# Side-chain swaps in a minibinder against acyl-CoA-binding protein

The target was acyl-CoA-binding protein from a Deltaproteobacteria bacterium.

Target sequence: MVLNDDFKSAAERVTQLPKRPPNDILLQLYALFKQSTVGDVTGDRPGFADFEGRAKFDAWNKLQGKSADEAKQEYISLVEKLEQDAAG

Starting minibinder sequence: NDRPPPEMSPKDRREARRLIRELKRLARPNLKPVVYDYMLRQVKIATVDELKQMIAYNRVKFARLAAEAAAQ

Here is the predicted structure of the unmutated complex.
Amino acid sequence: MVLNDDFKSAAERVTQLPKRPPNDILLQLYALFKQSTVGDVTGDRPGFADFEGRAKFDAWNKLQGKSADEAKQEYISLVEKLEQDAAG
Amino acid sequence: NDRPPPEMSPKDRREARRLIRELKRLARPNLKPVVYDYMLRQVKIATVDELKQMIAYNRVKFARLAAEAAAQ
Repeated sequence: MVLNDDFKSAAERVTQLPKRPPNDILLQLYALFKQSTVGDVTGDRPGFADFEGRAKFDAWNKLQGKSADEAKQEYISLVEKLEQDAAG
Repeated sequence: NDRPPPEMSPKDRREARRLIRELKRLARPNLKPVVYDYMLRQVKIATVDELKQMIAYNRVKFARLAAEAAAQ
């Protein structure tokens, strides 16, 4: 399907950006990717001292209920915005 | 964050600042930048006891990860 091809293309292109995206955008990309490929987050929230686990869980959890197609479209749009910002 | 910052005595504020400096020193070489920024937000709402737990937990975790990396 065209959406899936566009999503895969965006995932490849994001690794080739000339500048590293801001930290909050990187976490949003991670979350959108997980929602696109796995769906809603499952399991218990990691303990408060597990910063990496919590950061990833919380970002993904904010997308709960978003469909895979919606998450893919948002992921693609975010990558395209990052590419536009890099070109400008 | 949806939790308010804890109320602290002057003594607890001094201890919290000391613990936050220690946690930053421990975490900086071990956390990816995005996770480090997340940590900085969490320490603003942590109690002294939680800061101590954060240090203890992460000291053990980073030591374990280093040992696992050396074994591979």

Every judgment about binding here came from evaluating predicted interfaces, so structures and outcomes alike were computed rather than measured.

## Variant 1: Q42M

Gln42, in the binder's second helix, only grazed the target's Phe51. Swapping it for methionine brought a predicted loss, and the starting design remained the current lead. The variant could not be placed reliably on the target, so no contacts were available to explain why a more hydrophobic side chain fared worse here.

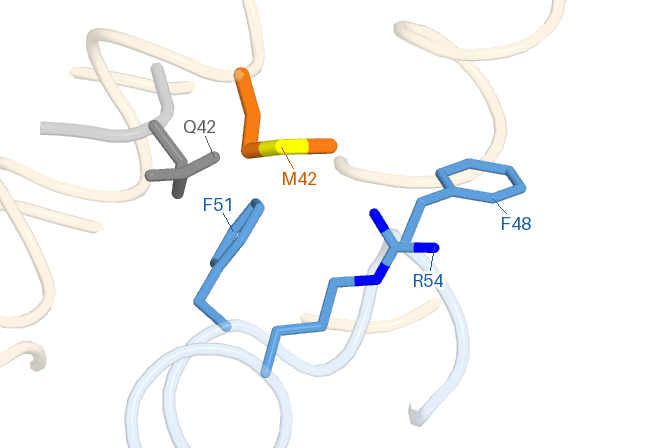
Q42M near target Phe48, Phe51 and Arg54, with the old side chain in gray, the new one in orange and target residues in blue. Each close-up shows one of several predicted models, with close polar atoms joined by dashes; the discussion ignores those that don't recur across predictions.

## Variant 2: M54L

In the binder's third helix, Met54 lay against Phe48, Ala49 and Phe51 of a target loop. With leucine in its place, the design ranked far lower than the current lead. No dependable binding arrangement emerged. Leucine is also hydrophobic, but it is branched and shorter, and it probably could not follow the loop's contour as flexible methionine did.

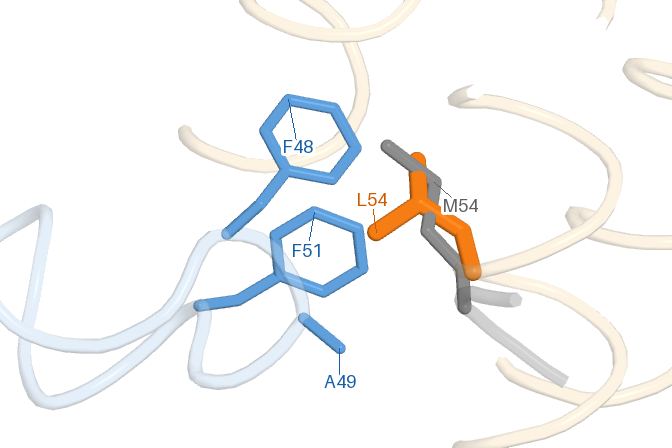
M54L beside target Phe48, Ala49 and Phe51.

## Variant 3: Q53N

This swap shortened Gln53, a third-helix binder residue resting on the target's Phe48, to asparagine. A large predicted loss followed, and the binder's placement became uncertain. Both residues end in an amide, so glutamine's extra reach or its greater preference for helices may have mattered.

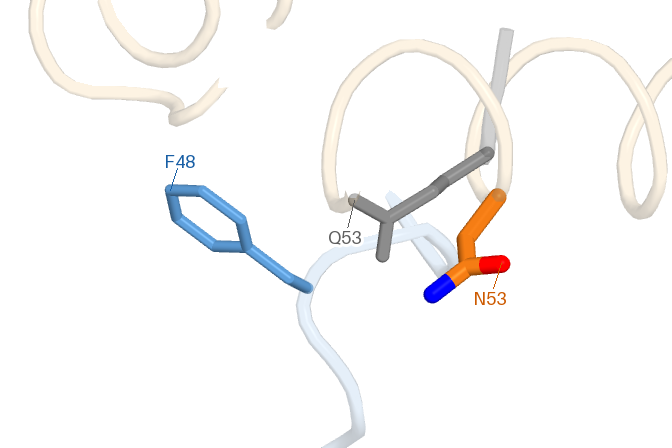
Q53N with the target's Phe48.

## Variant 4: L23I

Leu23 reached from the binder's first helix to the target's Phe51. Its isomer, isoleucine, ranked far lower than the current lead and yielded no trustworthy model of the complex. Moving the branch closer to the backbone may have spoiled the fit against Phe51 or among the binder's own helices.

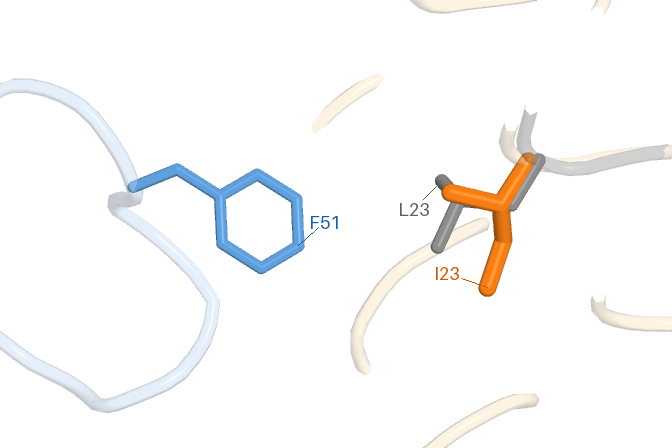
L23I near target Phe51, with the variant laid onto the earlier design's pose.

## Variant 5: Y57A

Tyr57, on the binder's third helix, covered Ala49 and Asp50 of the target loop. Cutting it back to alanine caused a large predicted loss. The complex was too uncertain for new contacts to be read, but a lone methyl group presumably left bare much of the surface that the ring had covered.

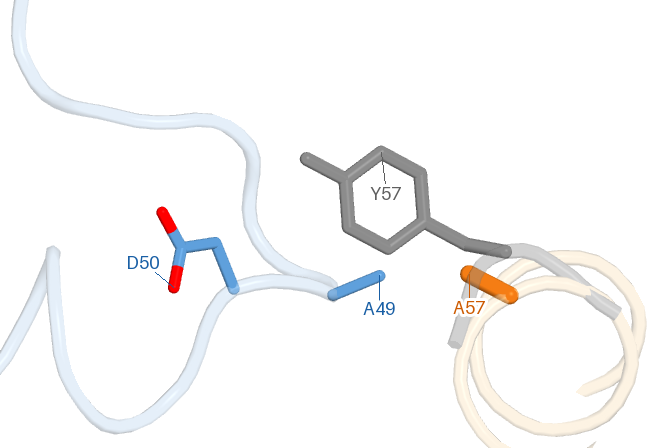
Y57A alongside target Ala49 and Asp50.

## Variant 6: N58T

The binder's neighboring Asn58 formed a hydrogen bond to the backbone of target Ala49 and also touched Phe51. The threonine variant ranked far below the current lead, with no well-defined position on the target. A bond to backbone demands precise geometry, which threonine's shorter, branched side chain probably could not supply.

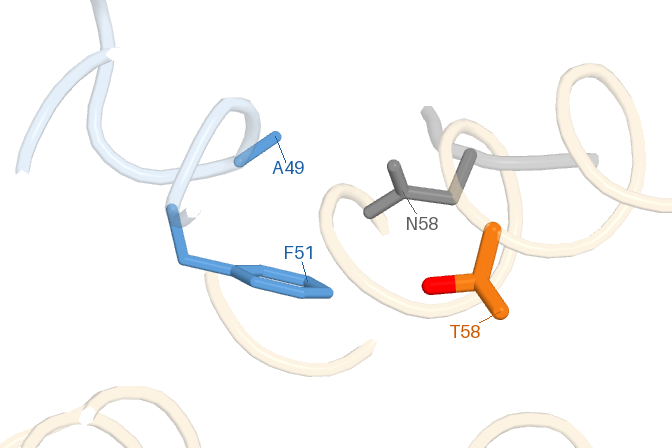
N58T next to target Ala49 and Phe51.

## Variant 7: D37L

Asp37, in the binder's second helix, made only glancing contact with the target's Asn23. Swapping it for leucine left the ranking essentially unchanged, and the starting design stayed the current lead.

Leu37 found no consistent partner. Elsewhere, binder Val34 traded its contact with target Leu27 for one with Asp24, and binder Lys32 came near the target's Arg20, another positive charge. Position 37 seemed too peripheral to matter much in this design.

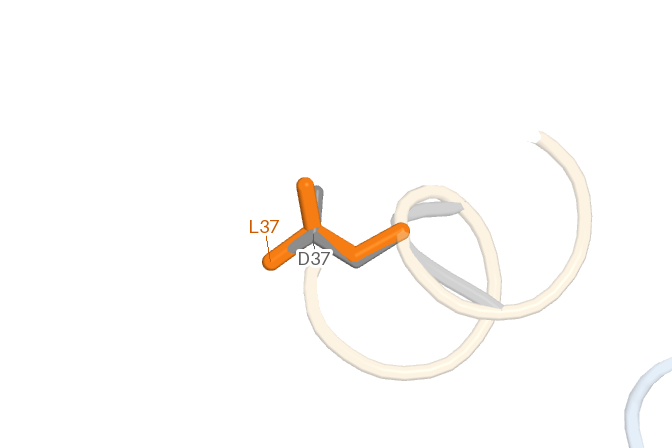
D37L, with the old binder laid onto the new pose and no target residue close enough to draw.

## Variant 8: Y57H

Histidine replaced the binder's Tyr57, whose ring had spanned target Ala49 and Asp50. The result was a predicted loss, though a milder one than with alanine. His57 still met Ala49 but no longer reached Asp50. The order of tyrosine, then histidine, then alanine suggested that this position rewarded broad coverage of the loop.

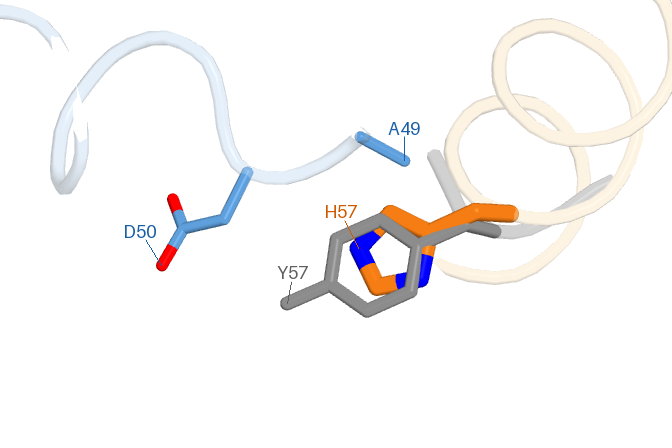
Y57H with target Ala49 and Asp50.

## Variant 9: V34E

Val34, near the start of the binder's second helix, touched Asn23 and Leu27 on a target helix. Swapping it for glutamate produced a large predicted gain, and this variant became the current lead.

Glu34 kept both contacts, added one with target Leu26 and formed a salt bridge with target Arg20. The charge pairing may have helped. However, glutamate also suits the first turn of a helix better than valine does, so the gain could have come from local shape and fit rather than charge.

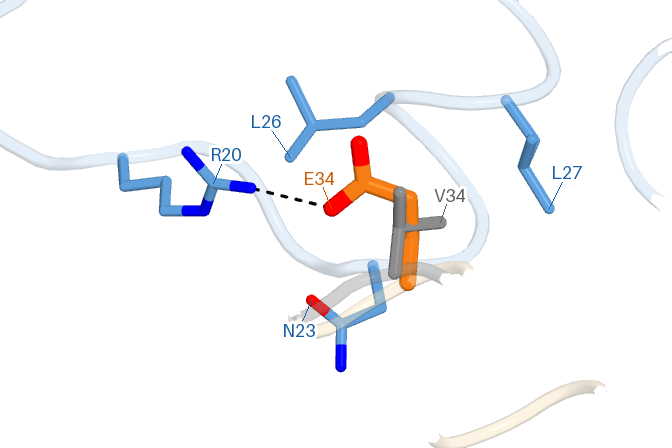
V34E among target Arg20, Asn23, Leu26 and Leu27.

## Variant 10: P33K

With V34E carried forward, Pro33 at the head of the binder's second helix leaned against the target's Arg20. Lysine at this position ranked far lower, and the variant had no reliable docked arrangement. Losing proline's rigid ring may have loosened the start of the helix, and a positive charge near Arg20 could have added repulsion.

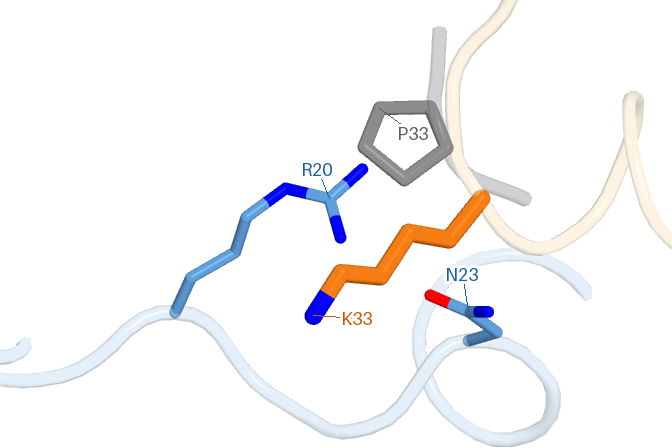
P33K near target Arg20 and Asn23.

## Variant 11: P33Q

Uncharged glutamine was next to replace the binder's Pro33 beside target Arg20. This was a large predicted loss against the current lead, again with an uncertain complex. Since a neutral residue also fared badly, repulsion could not account for both results. The likelier common cause was the loss of proline's backbone constraint or of its fit against Arg20.

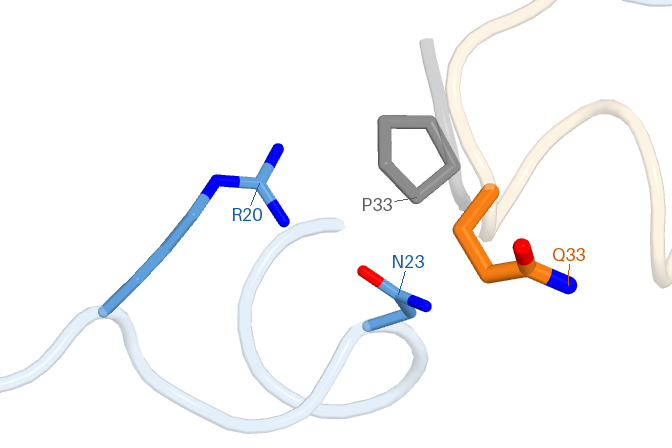
P33Q near target Arg20 and Asn23.

## Variant 12: M54F

The binder's Met54, nestled among target Phe48, Ala49 and Phe51, became phenylalanine. The design ranked lower than the current lead. Phe54 touched the same residues, but binder Gln53 lost its contact with Phe48. The stiff ring may have crowded the site, which, together with the leucine result, pointed to a need for methionine's adaptable shape.

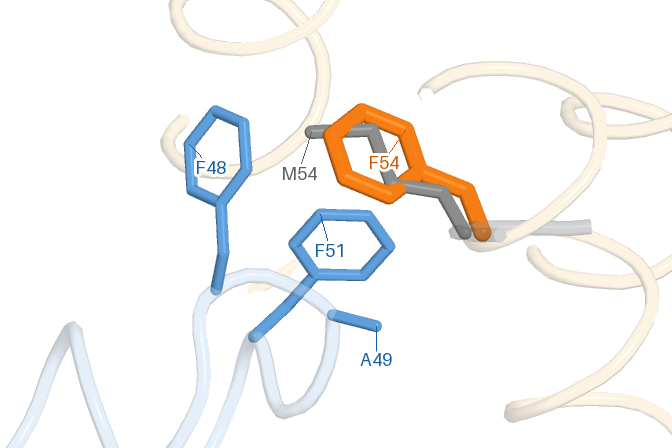
M54F beside target Phe48, Ala49 and Phe51.

## Variant 13: V35A

Val35, in the binder's second helix, contacted the target's Phe51 and Glu52. Trimming it to alanine gave neither a clear predicted gain nor a loss, and the swap was not kept. Ala35 touched only Glu52, while binder Glu34 lost contact with target Leu26. Apparently neither missing contact had contributed much.

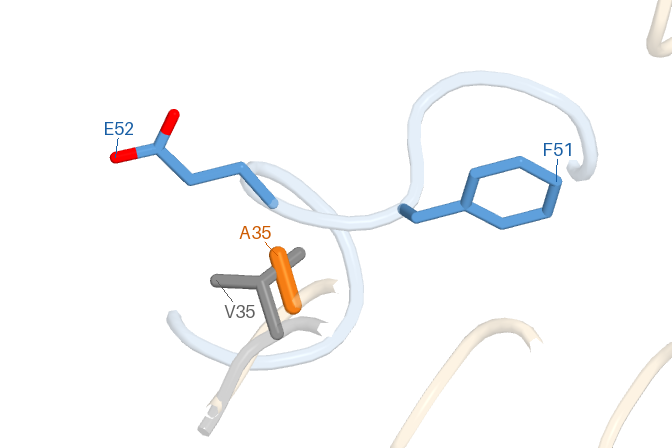
V35A with target Phe51 and Glu52.

## Variant 14: V35Y

Here the binder's Val35, still against target Phe51 and Glu52, was enlarged to tyrosine. The variant ranked higher and became the current lead, now carrying both V34E and V35Y.

Tyr35 gave up Phe51 and lay along a target helix, touching Glu52, Ala55 and Lys56. A close approach between the positive charges of binder Lys32 and target Lys56 also disappeared. Wider coverage of the helix, perhaps aided by reduced repulsion, was a plausible source of the predicted gain.

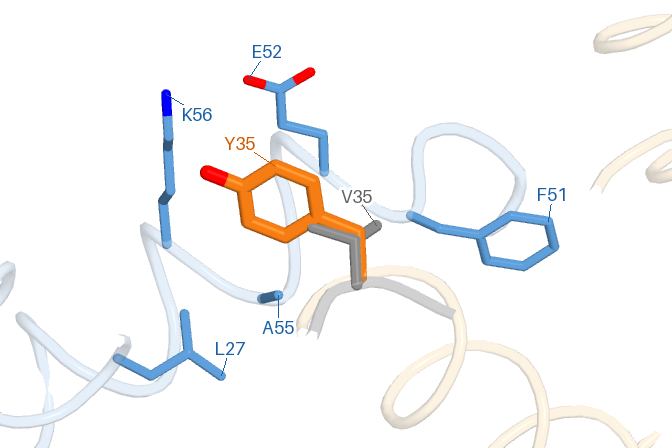
V35Y with target Leu27, Phe51, Glu52, Ala55 and Lys56.

## Variant 15: N58Y

Tyrosine was also tried in place of the binder's Asn58, which bonded to the backbone of target Ala49 and adjoined Phe51. Relative to the current lead, the predicted loss was large. No convincing placement was found. The bulky ring probably could neither fit the space nor reproduce the amide's hydrogen bond.

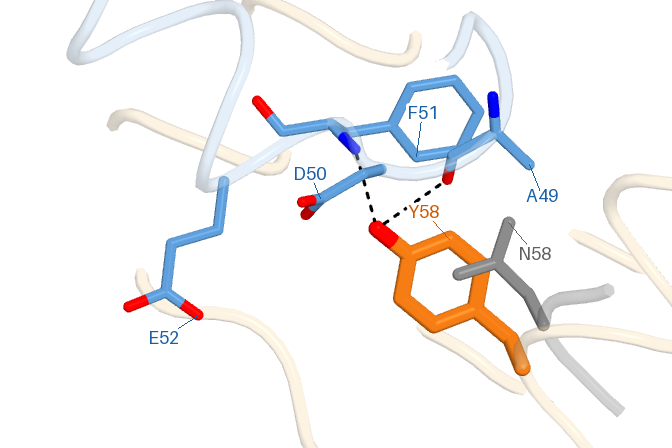
N58Y near target Ala49, Asp50, Phe51 and Glu52.

## Variant 16: Y35N

The binder's Tyr35, stretched across target Glu52, Ala55 and Lys56, was swapped for asparagine. This variant ranked far lower. Asn35 retained only Glu52, consistent with the ring's wider coverage being useful. Yet alanine had also touched only Glu52 and had matched valine, so contacts alone did not explain the size of the drop. Asparagine's weak preference for helices may have contributed.

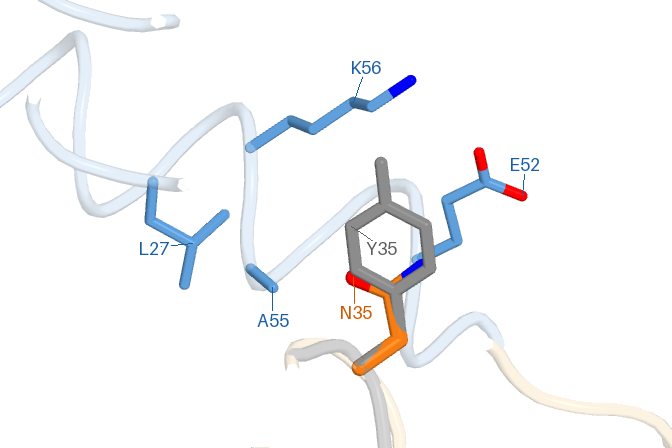
Y35N with target Leu27, Glu52, Ala55 and Lys56.

## Variant 17: E34P

In the current lead, binder Glu34 paired with the target's Arg20 and touched Asn23 and Leu27. A proline here ranked about level with it, so glutamate was retained.

Pro34 contacted target Asn23, Leu26 and Leu27 without any salt bridge, which suggested that the charge pair was dispensable. Proline and glutamate both sit well in a helix's first turn, and that shared trait may explain why either served.

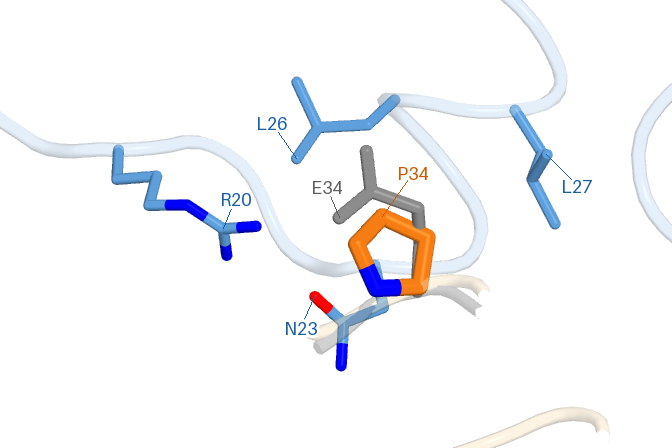
E34P among target Arg20, Asn23, Leu26 and Leu27.

## Variant 18: N58F

Phenylalanine replaced the binder's Asn58, the hydrogen-bond partner of the target's Ala49 backbone and a neighbor of Phe51. The swap brought a large predicted loss. Phe58 still touched Phe51, but the hydrogen bond was gone, as was the salt bridge between binder Lys61 and target Asp50. As with threonine and tyrosine, the likely problem was removing a compact amide that positioned the loop against the third helix.

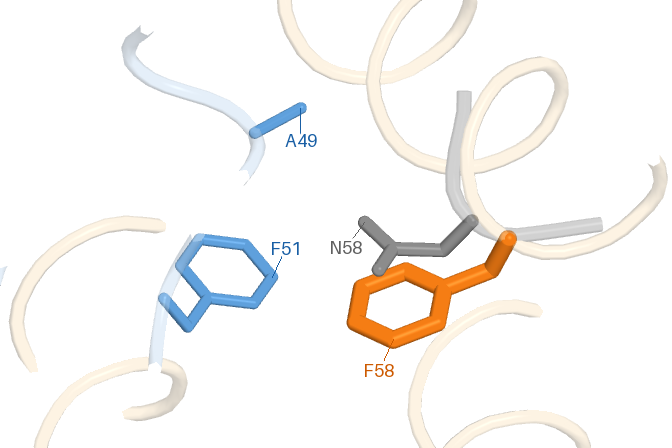
N58F next to target Ala49 and Phe51.

## Variant 19: Y38A

Tyr38, in the binder's second helix, hydrogen-bonded to the target's Arg45 and Asp58 and lay against Phe51, Arg54 and Ala55. With alanine there, the design ranked far below the current lead.

Ala38 merely brushed Phe51 and Ala55. Other contacts vanished too: binder Leu23, Tyr35 and Gln53 parted from target Phe51, Ala55 and Phe48, respectively. Binder Gln42 gained a hydrogen bond to the Phe48 backbone and contacts with Phe48 and Phe51, but these did not compensate. Tyr38 therefore appeared to set the seating of the wider interface.

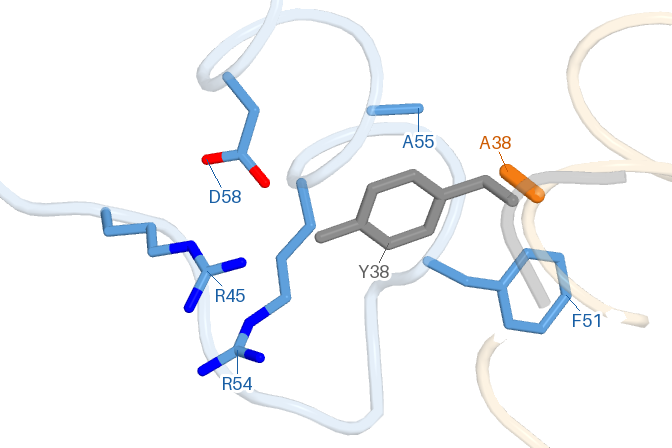
Y38A with target Arg45, Phe51, Arg54, Ala55 and Asp58.

## The final design: V34E and V35Y

The best design overall was variant 14, which combined V34E with V35Y. It ranked far higher than the starting design, and its interface was predicted with confidence.

Final sequence: NDRPPPEMSPKDRREARRLIRELKRLARPNLKPEYYDYMLRQVKIATVDELKQMIAYNRVKFARLAAEAAAQ

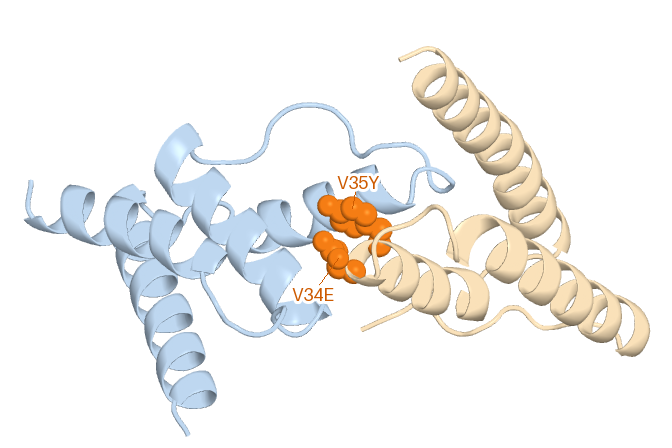
The whole final complex, with the target in pale blue, the binder in pale orange and the side chains changed by V34E and V35Y as orange spheres.

## What this target wants from a binder

The predictions favored a closely fitted surface around the target loop from Phe48 to Phe51. On the binder, that meant flexible methionine at 54, leucine at 23, glutamine's reach at 53 and a broad aromatic ring at 57. Position 58 favored asparagine, with its hydrogen bond to the target's Ala49 backbone. Binder Lys61 paired with target Asp50 nearby, although no swap tested its importance.

Against the target's helices, the predictions favored tyrosine at binder position 38, where it combined ring contacts with hydrogen bonds, and at 35, where it covered target Glu52, Ala55 and Lys56. The start of the binder's second helix did best with proline at 33 and either glutamate or proline at 34. Position 37 tolerated leucine in the starting design.

The swaps to avoid, by these predictions, were those that shrank the interface tyrosines, replaced binder Pro33 or Asn58, or put methionine at 42 or phenylalanine at 54. Even the conservative L23I, Q53N and M54L brought large predicted losses, suggesting that the target's loop phenylalanines called for the exact shape of a side chain as well as its chemical class.